The target is a helix-turn-helix domain-containing protein from Bacteroidota.

Target sequence: MVPPAEQDFFRNFSRLVEIHFREKHSVAEYAELLNLAPKTLSHKLKKLNLENPNEIIKNRILLEAKRLLVFTELTIKEVAYDLGFDDPAYFNIIFTQKIGITPAGFKKELKTE

Starting nanobody, numbered sequentially along the chain: QVQLQESGGGLVQPGGSLRLSCAASGSLGKVIFMGWYRQTPGNQRELVATIEGPNMPLYADSLKGRFTISRENAENTVYLQMNSLKPEDTAIYYCKYVFLINPTSASSYWGQGTQVTVSS

Predicted structure:
């Protein structure tokens, strides 16, 4: 059973990710917002039997990447820049590693005709 | 050969609900996304919702809060629960599965479509 304080903590962390995911990509940045060491942030989320904070942050960023690829006419490079990546090649790598197909392949298969 | 069959469409009054389902037959590779699209006459198919695994849905912004996509991995079935239906939701709804051909390449199959009509 997960204590109520840890569930409230997860909700607060998730709220901060939702607000800041375009500009804050690292666990350290969110730990700073929460006045915690990054290790402490990771430990609190581990007690909830959830993904580590880096994966939670990455998943939110990539969810928006998927939305932009499908619902807008932005190029892969423009999507990367909108999401705060300085290097579109790095964006391509992390998207592919997490999603299993390239951003271009995802756009091709999920954006119609 | 994989075939996708939609069901659950029909005629419904504004404010009503429908639940669409899509079942796959045949041998599937590794399915990474399942989704629902819709098409009105004279327009291209537009994405309604997709789901990656059991808990990673993606919705068109205009439909957020009214539609829910879900997936039954053991039965290769994807669902679309449509609530608070409006006349503009009238369309042919298609399911689509996306699967990997190899680590960096994907392909997809379309269903045959099911008509949803929302009218008073």
């Amino acid at each position: 059973m997960v204590p109520p304080a840890e569930q409230d903590f997860f909700r607060n962390f998730s709220r901060l990710v939702e607000i800041h995911f375009r500009e804050k990509h690292s666990v350290a940045e969110y730990a700073e917002l929460l006045n915690l060491a990054p290790k402490t942030l990771s430990h609190k989320l581990k007690k909830l039997n959830l993904e580590n904070p880096n994966e939670i942050i990455k998943n939110r960023i990539l969810l928006e990447a998927k939305r932009l690829l499908v619902f807008t006419e932005l190029t892969i490079k423009e999507v990367a820049y909108d999401l705060g990546f300085d290097d579109p090649a790095y964006f391509n790598i992390i998207f592919t590693q997490k999603i299993g197909i390239t951003p271009a392949g995802f756009k091709k298969e999920l954006k119609t005709e | 050969q994989v075939q996708l069959q939609e069901s659950g469409g029909g005629l419904v009054q504004p404010g009503g609900s429908l639940r669409l389902s899509c079942a796959a037959s045949g041998s599937l590779g590794k399915v990474i996304f399942m989704g629902w699209y819709r098409q009105t006459p004279g327009n291209q198919r537009e994405l309604v919702a997709t789901i990656e695994g059991p808990n990673m849905p993606l919705y068109a912004d205009s439909l957020k809060g009214r539609f829910t996509i879900s997936r039954e991995n053991a039965e290769n079935t994807v669902y679309l629960q449509m609530n608070s239906l409006k006349p503009e939701d009238t369309a042919i709804y298609y399911c689509k599965y996306v699967f990997l051909i190899n680590p960096t390449s994907a392909s997809s199959y379309w269903g045959q479509g099911t008509q949803v009509t929302v009218s008073s």

The structures and binding effects described here, however plausible, are computed rather than measured.

The first mutant is Glu52→Trp + Ser107→Lys. In the starting nanobody, Glu52 of CDR2 forms a salt bridge with target Lys66, and Ser107 of CDR3 grazes target Glu109. For this pair, the model expects binding to fall. No reliable pose emerges. Losing the charge pair is a plausible cause, although the swaps cannot be judged separately. The starting design remains the current lead.

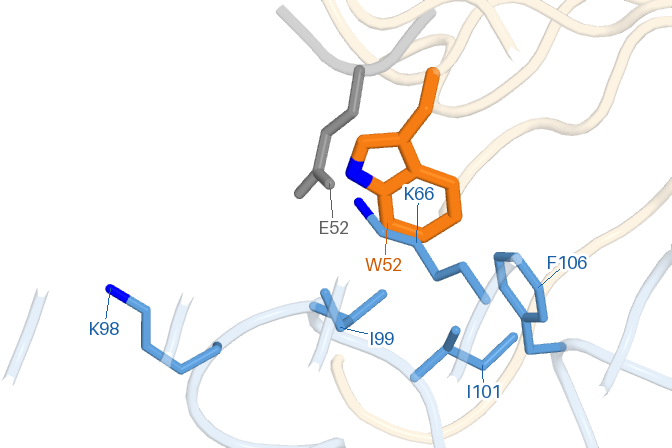
Glu52→Trp near target Lys66, Ile99 and Phe106, with the old side chain gray, the new one orange and target residues blue. Here and below, any dashes link polar atoms that lie close in one sampled model; the text counts only contacts that most of the models share.

Leu100→Ile + Pro103→Ala alters CDR3, where Leu100 brushes target Gly100 and Ile101, and Pro103 just reaches the same glycine. The predicted outcome relative to the current lead is a gain. Ile100 packs against both target residues, and Ala103 forms a backbone-to-backbone hydrogen bond with target Thr102, although binder Ile32 loses contact with target Ile101. Replacing proline frees the backbone and restores an amide hydrogen, which may help the loop settle. Both swaps are carried forward.

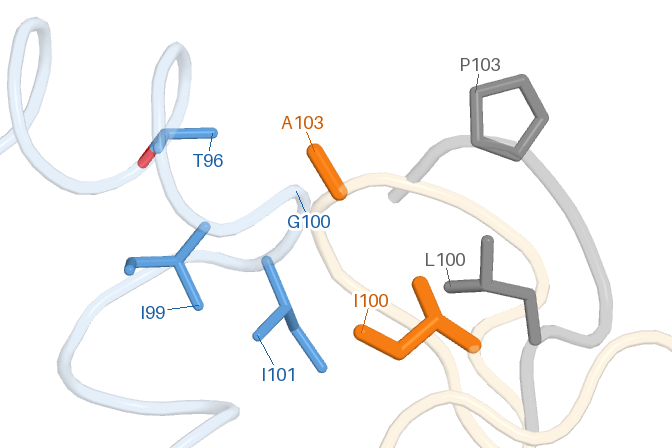
Leu100→Ile + Pro103→Ala near target Ile99, Gly100 and Ile101, with the old binder laid onto the new pose.

Met56→Glu + Ala103→Lys replaces a CDR2 methionine that skims target Lys66 and the alanine bonded to target Thr102. These swaps presumably make the binder inferior to the current lead. The mutant cannot be placed on the target with confidence, so no contacts show whether one new charge or both are responsible.

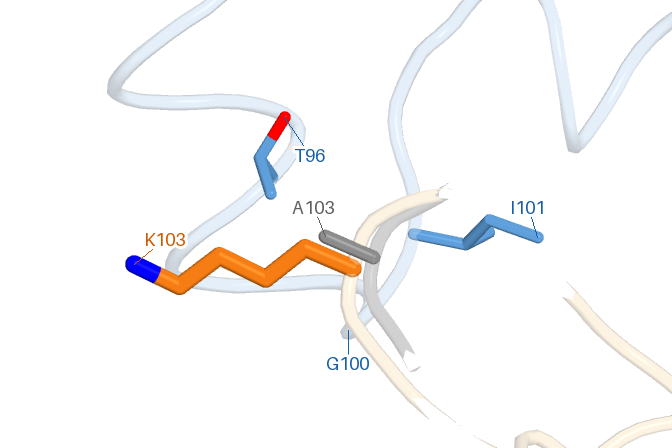
Ala103→Lys beside target Thr96, Gly100 and Ile101.

Pro54→Tyr + Met56→Leu lies within CDR2, where Pro54 has no steady partner and Met56 lightly touches target Lys66. The predicted call is reduced binding. Tyr54 packs against and hydrogen-bonds to target Lys98, and Leu56 meets target Leu63, but binder Leu58 loses its packing on target Phe71. The new contacts may come at the expense of the loop's overall fit.

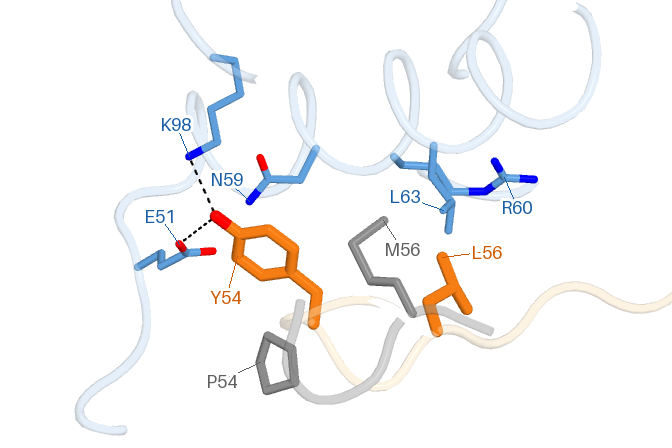
Pro54→Tyr + Met56→Leu near target Asn59, Leu63 and Lys98, with the old binder laid onto the new pose.

In Phe33→Ile + Glu52→Asp, the outgoing CDR1 phenylalanine rests on target Ile99, Phe106 and Leu110, and the glutamate pairs with target Lys66. With these swaps in place, the binder is predicted to hold the target more tightly. Ile33 still meets target Phe106 and Leu110, Asp52 preserves the salt bridge, and binder Met56 now packs against target Asn59 and Leu63. Smaller side chains of similar chemistry may let CDR2 sit closer, though neither swap can be credited alone. This mutant becomes the current lead.

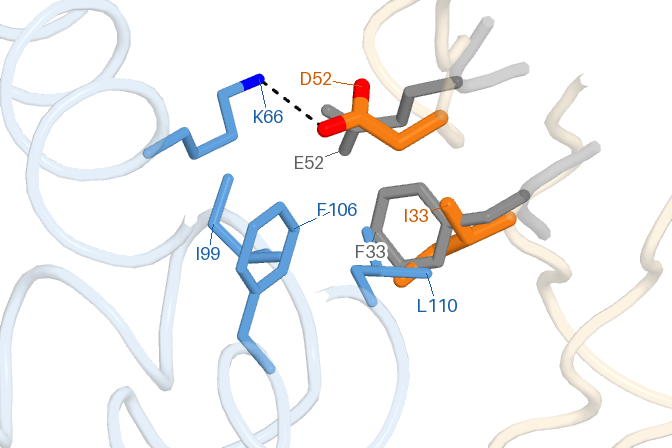
Phe33→Ile + Glu52→Asp with target Lys66, Ile99, Phe106 and Leu110.

Thr50→Asp + Leu58→Tyr changes two CDR2 residues: Thr50 lies against target Leu110, and Leu58 against target Lys66, Arg67 and Phe71. The model expects binding to fall sharply, and it finds no dependable pose. Burying a carboxylate beside a leucine is generally costly, and tyrosine may crowd the space that Leu58 fills; either could account for the loss.

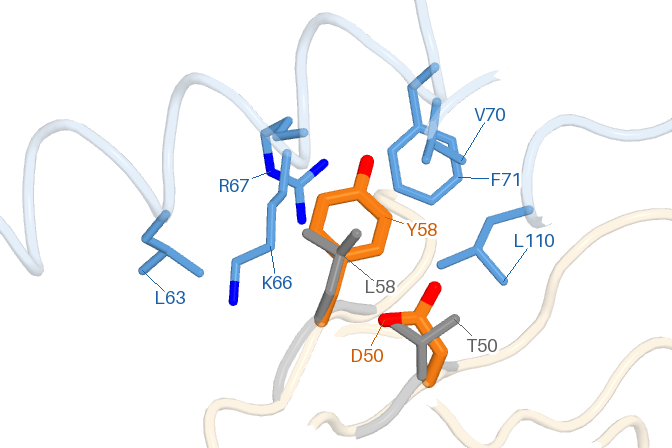
Thr50→Asp + Leu58→Tyr laid onto the earlier design's pose, near target Lys66, Arg67, Phe71 and Leu110.

Ile100→Phe + Ser108→Gly replaces the CDR3 isoleucine packed against target Gly100 and Ile101 and the serine hydrogen-bonded to target Glu109. Against the current lead, the computed outcome is a large loss. The pose shifts, Phe100 retains only the contact with target Gly100, and Gly108 scarcely reaches the glutamate. Binder Ala103 also loses its bond to target Thr102, and binder Ala106 its packing on target Glu109. A bulkier ring, a missing hydroxyl or both may unseat CDR3.

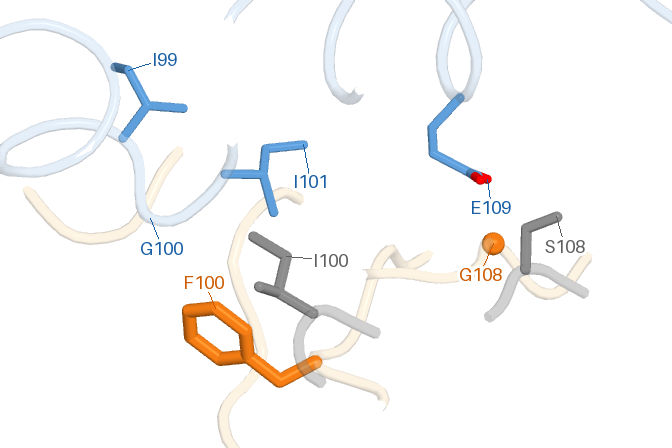
Ile100→Phe + Ser108→Gly with target Ile99, Gly100, Ile101 and Glu109.

Asp52→Gln + Val98→Tyr exchanges the binder's partner for target Lys66 and a CDR3 valine that leans on target Glu109. The pair presumably leaves the binder far inferior to the current lead. No trustworthy pose is available to explain this, but neutral glutamine cannot form a salt bridge, and tyrosine may be too large for the valine's place.

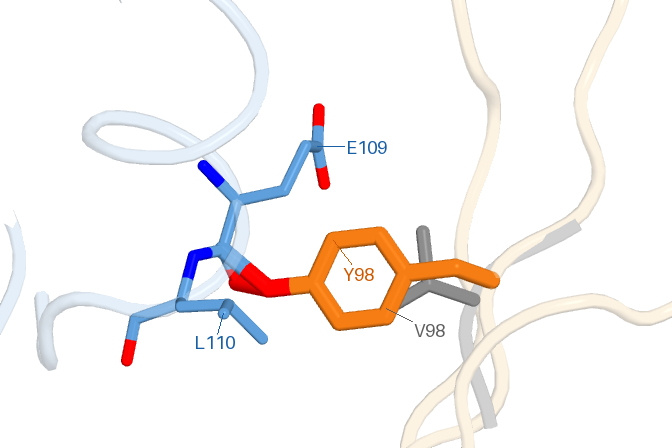
Val98→Tyr beside target Glu109 and Leu110.

In Ile33→Pro + Met56→Leu, the outgoing isoleucine contacts target Phe106 and Leu110, and the methionine target Asn59 and Leu63. Here the prediction is greatly reduced binding. Pro33 keeps both partners, while Leu56 only grazes target Leu63. Binder Thr50 leaves target Leu110, and binder Tyr59 loses its backbone hydrogen bond to target Arg67. Proline may distort the end of CDR1 and disturb neighboring CDR2, although this pair does not isolate its effect.

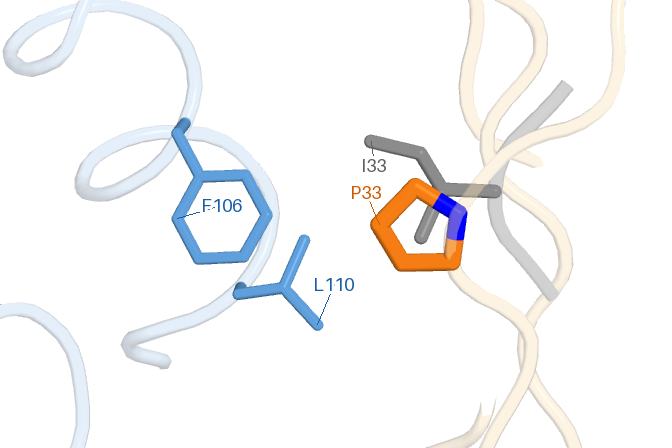
Ile33→Pro with target Phe106 and Leu110.

Asp52→Ile + Ala106→Asn removes the aspartate paired with target Lys66 and a CDR3 alanine resting on target Glu109. Once these swaps are made, the binder is expected to hold the target much more loosely. Its placement is uncertain. As with tryptophan and glutamine at binder position 52, the missing negative charge is a likely contributor, but each of those mutants also carries another swap, as this one does.

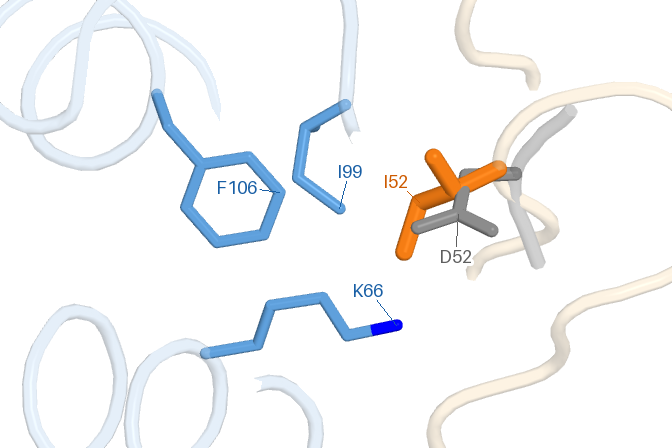
Asp52→Ile near target Lys66, Ile99 and Phe106.

Pro54→Tyr is next tested alone, on a lead in which the proline just touches target Lys98. The model expects binding to fall. Tyr54 finds no steady partner, and binder Met56 loses its packing on target Leu63. Both mutants containing Tyr54 thus give up a contact elsewhere in CDR2, suggesting that this proline helps to shape the loop.

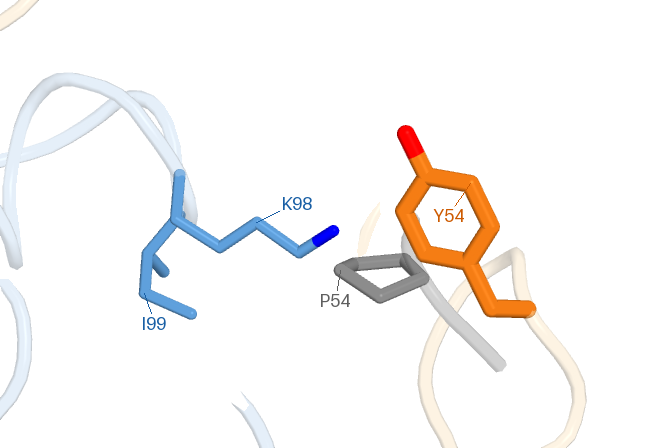
Pro54→Tyr near target Lys98 and Ile99.

Leu58→Phe + Thr104→Ile replaces the leucine lying against target Lys66, Arg67 and Phe71 and a CDR3 threonine that brushes target Thr102. With the current lead as the comparison, the predicted outcome is a large loss. Phe58 adds target Val70 to its partners, Ile104 remains peripheral, and binder Ile32 regains target Ile101. However, the binder's framework Leu47 loses target Val70 and Phe71, and its Met56 loses target Leu63. The larger ring may win its own contact by displacing its neighbors from this hydrophobic patch.

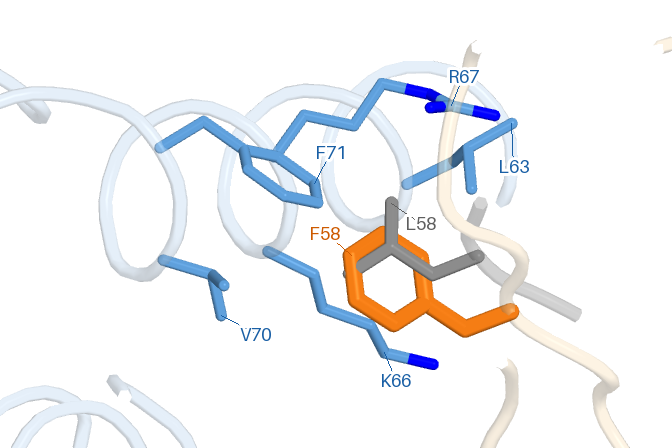
Leu58→Phe among target Leu63, Lys66, Arg67, Val70 and Phe71.

Val98→Lys + Ala106→Tyr changes two CDR3 residues that both pack against target Glu109. In terms of binding, this mutant is presumably far inferior to the current lead. It yields no credible pose, so there is no evidence that the new lysine pairs with the glutamate. Both replacements are larger, and crowding may outweigh any attraction between the charges.

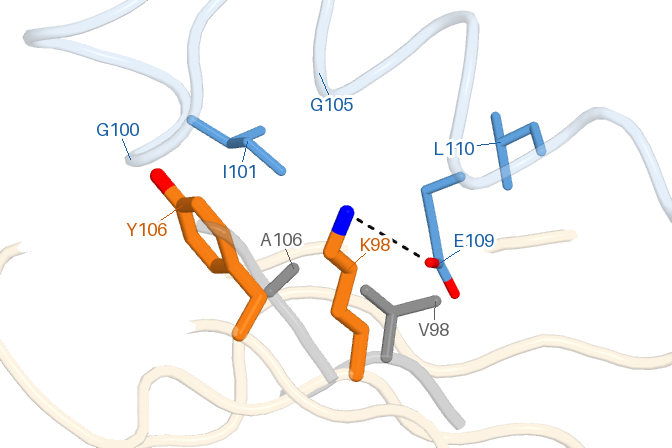
Val98→Lys + Ala106→Tyr near target Ile101, Gly105, Glu109 and Leu110.

Thr50→Tyr + Ala106→Leu alters the binder residues resting on target Leu110 and Glu109, respectively. The computed verdict is a steep reduction in binding. The complex is too uncertain for contacts to be assigned. Every mutant that changes either position fares badly, which suggests that these sites suit small, uncharged side chains, though neither is tested alone.

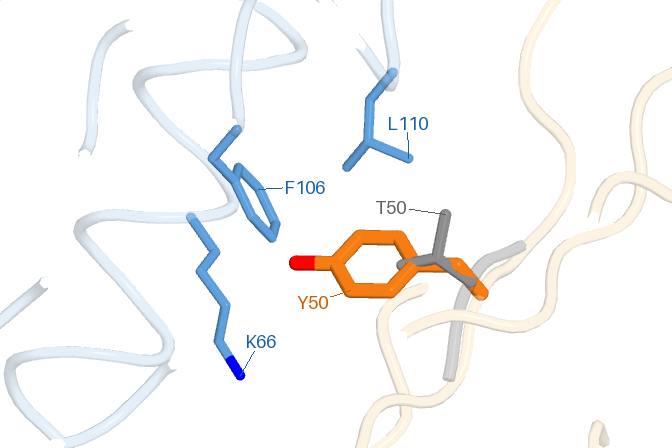
Thr50→Tyr near target Lys66, Phe106 and Leu110.

Met56→Leu is now made by itself, replacing the methionine packed against target Asn59 and Leu63. With this swap, the binder is predicted to bind more tightly. Leu56 keeps both contacts and adds a backbone hydrogen bond to target Lys66. Binder Asn55 gains a hydrogen bond to the backbone of target Lys98, and binder Leu58 reaches target Leu63. Leucine is hydrophobic like methionine but less flexible, and may steady CDR2. The earlier losses involving Leu56 therefore probably reflect the accompanying swaps or a different background. This mutant becomes the current lead.

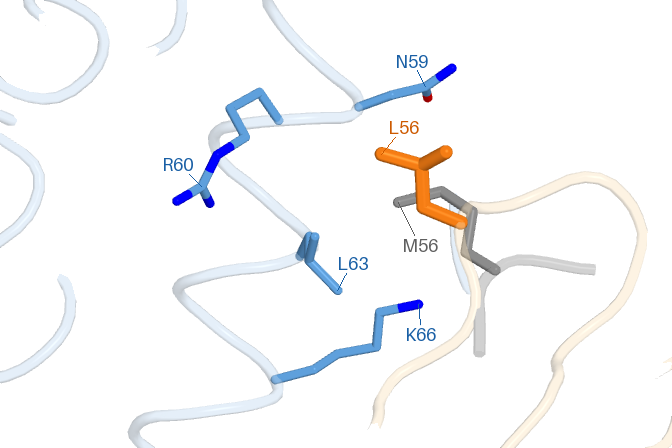
Met56→Leu with target Asn59, Arg60, Leu63 and Lys66.

Tyr59→Phe + Val98→Asn replaces a CDR2 tyrosine whose backbone hydrogen-bonds to target Arg67 and the valine lying against target Glu109. For this pair, the model expects binding to drop steeply, and it offers no reliable pose. Phenylalanine could in principle make the same backbone bond, so suspicion falls on placing polar asparagine at a packing position, although a role for the tyrosine hydroxyl cannot be excluded.

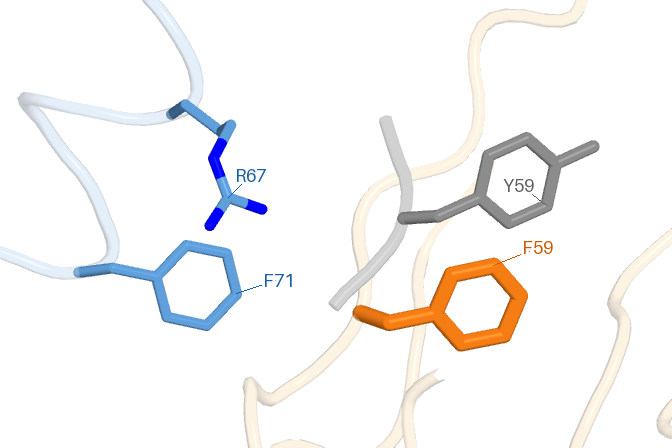
Tyr59→Phe beside target Arg67 and Phe71.

The best design overall carries Phe33→Ile + Glu52→Asp + Met56→Leu + Leu100→Ile + Pro103→Ala. It is predicted to bind far better than the starting nanobody, and its interface is modelled with moderate confidence.

Final sequence: QVQLQESGGGLVQPGGSLRLSCAASGSLGKVIIMGWYRQTPGNQRELVATIDGPNLPLYADSLKGRFTISRENAENTVYLQMNSLKPEDTAIYYCKYVFIINATSASSYWGQGTQVTVSS

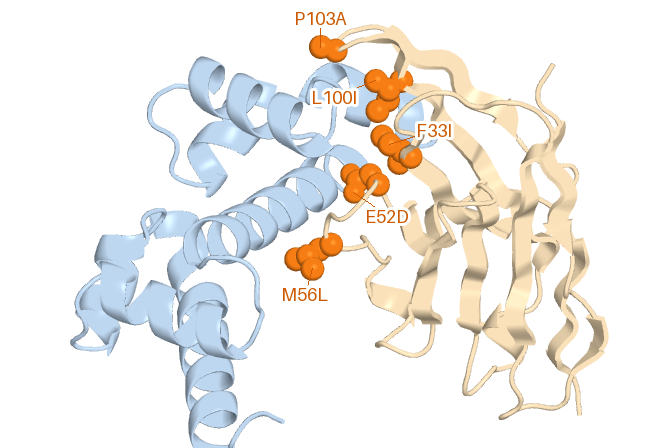
The whole final complex, with the target pale blue, the binder pale orange and the side chains that differ from the start as orange spheres.

Against this target, the predictions favor moderately sized aliphatic side chains on the hydrophobic surfaces. Binder Leu47, Leu56, Leu58 and Ala60 together cover target Leu63, Val70 and Phe71, while binder Ile33 meets target Phe106 and shares target Leu110 with the binder's small Thr50. They also favor an acid at binder position 52, opposite target Lys66. In CDR3, the preferred arrangement is Ile100 against target Gly100 and Ile101, Ala103 bonded through its backbone to target Thr102, and compact binder Val98 and Ala106 joining the hydrogen-bonding Ser108 around target Glu109. Further polar contacts link binder Tyr59 and Asp61 to target Arg67, and binder Tyr37, Arg45 and Lys96 to the target's C-terminal end, although only Tyr59 among these is varied.

The predictions disfavor mutants that remove the charge at binder position 52, introduce proline at 33, replace Pro54 with tyrosine, put a charge at 50 or 98, or bring aromatic bulk to 50, 58, 98, 100 or 106. Most of these cautions rest on paired swaps and are tentative for any single position. Overall, the favored changes are modest ones that improve the local fit while largely preserving the contacts of neighboring residues.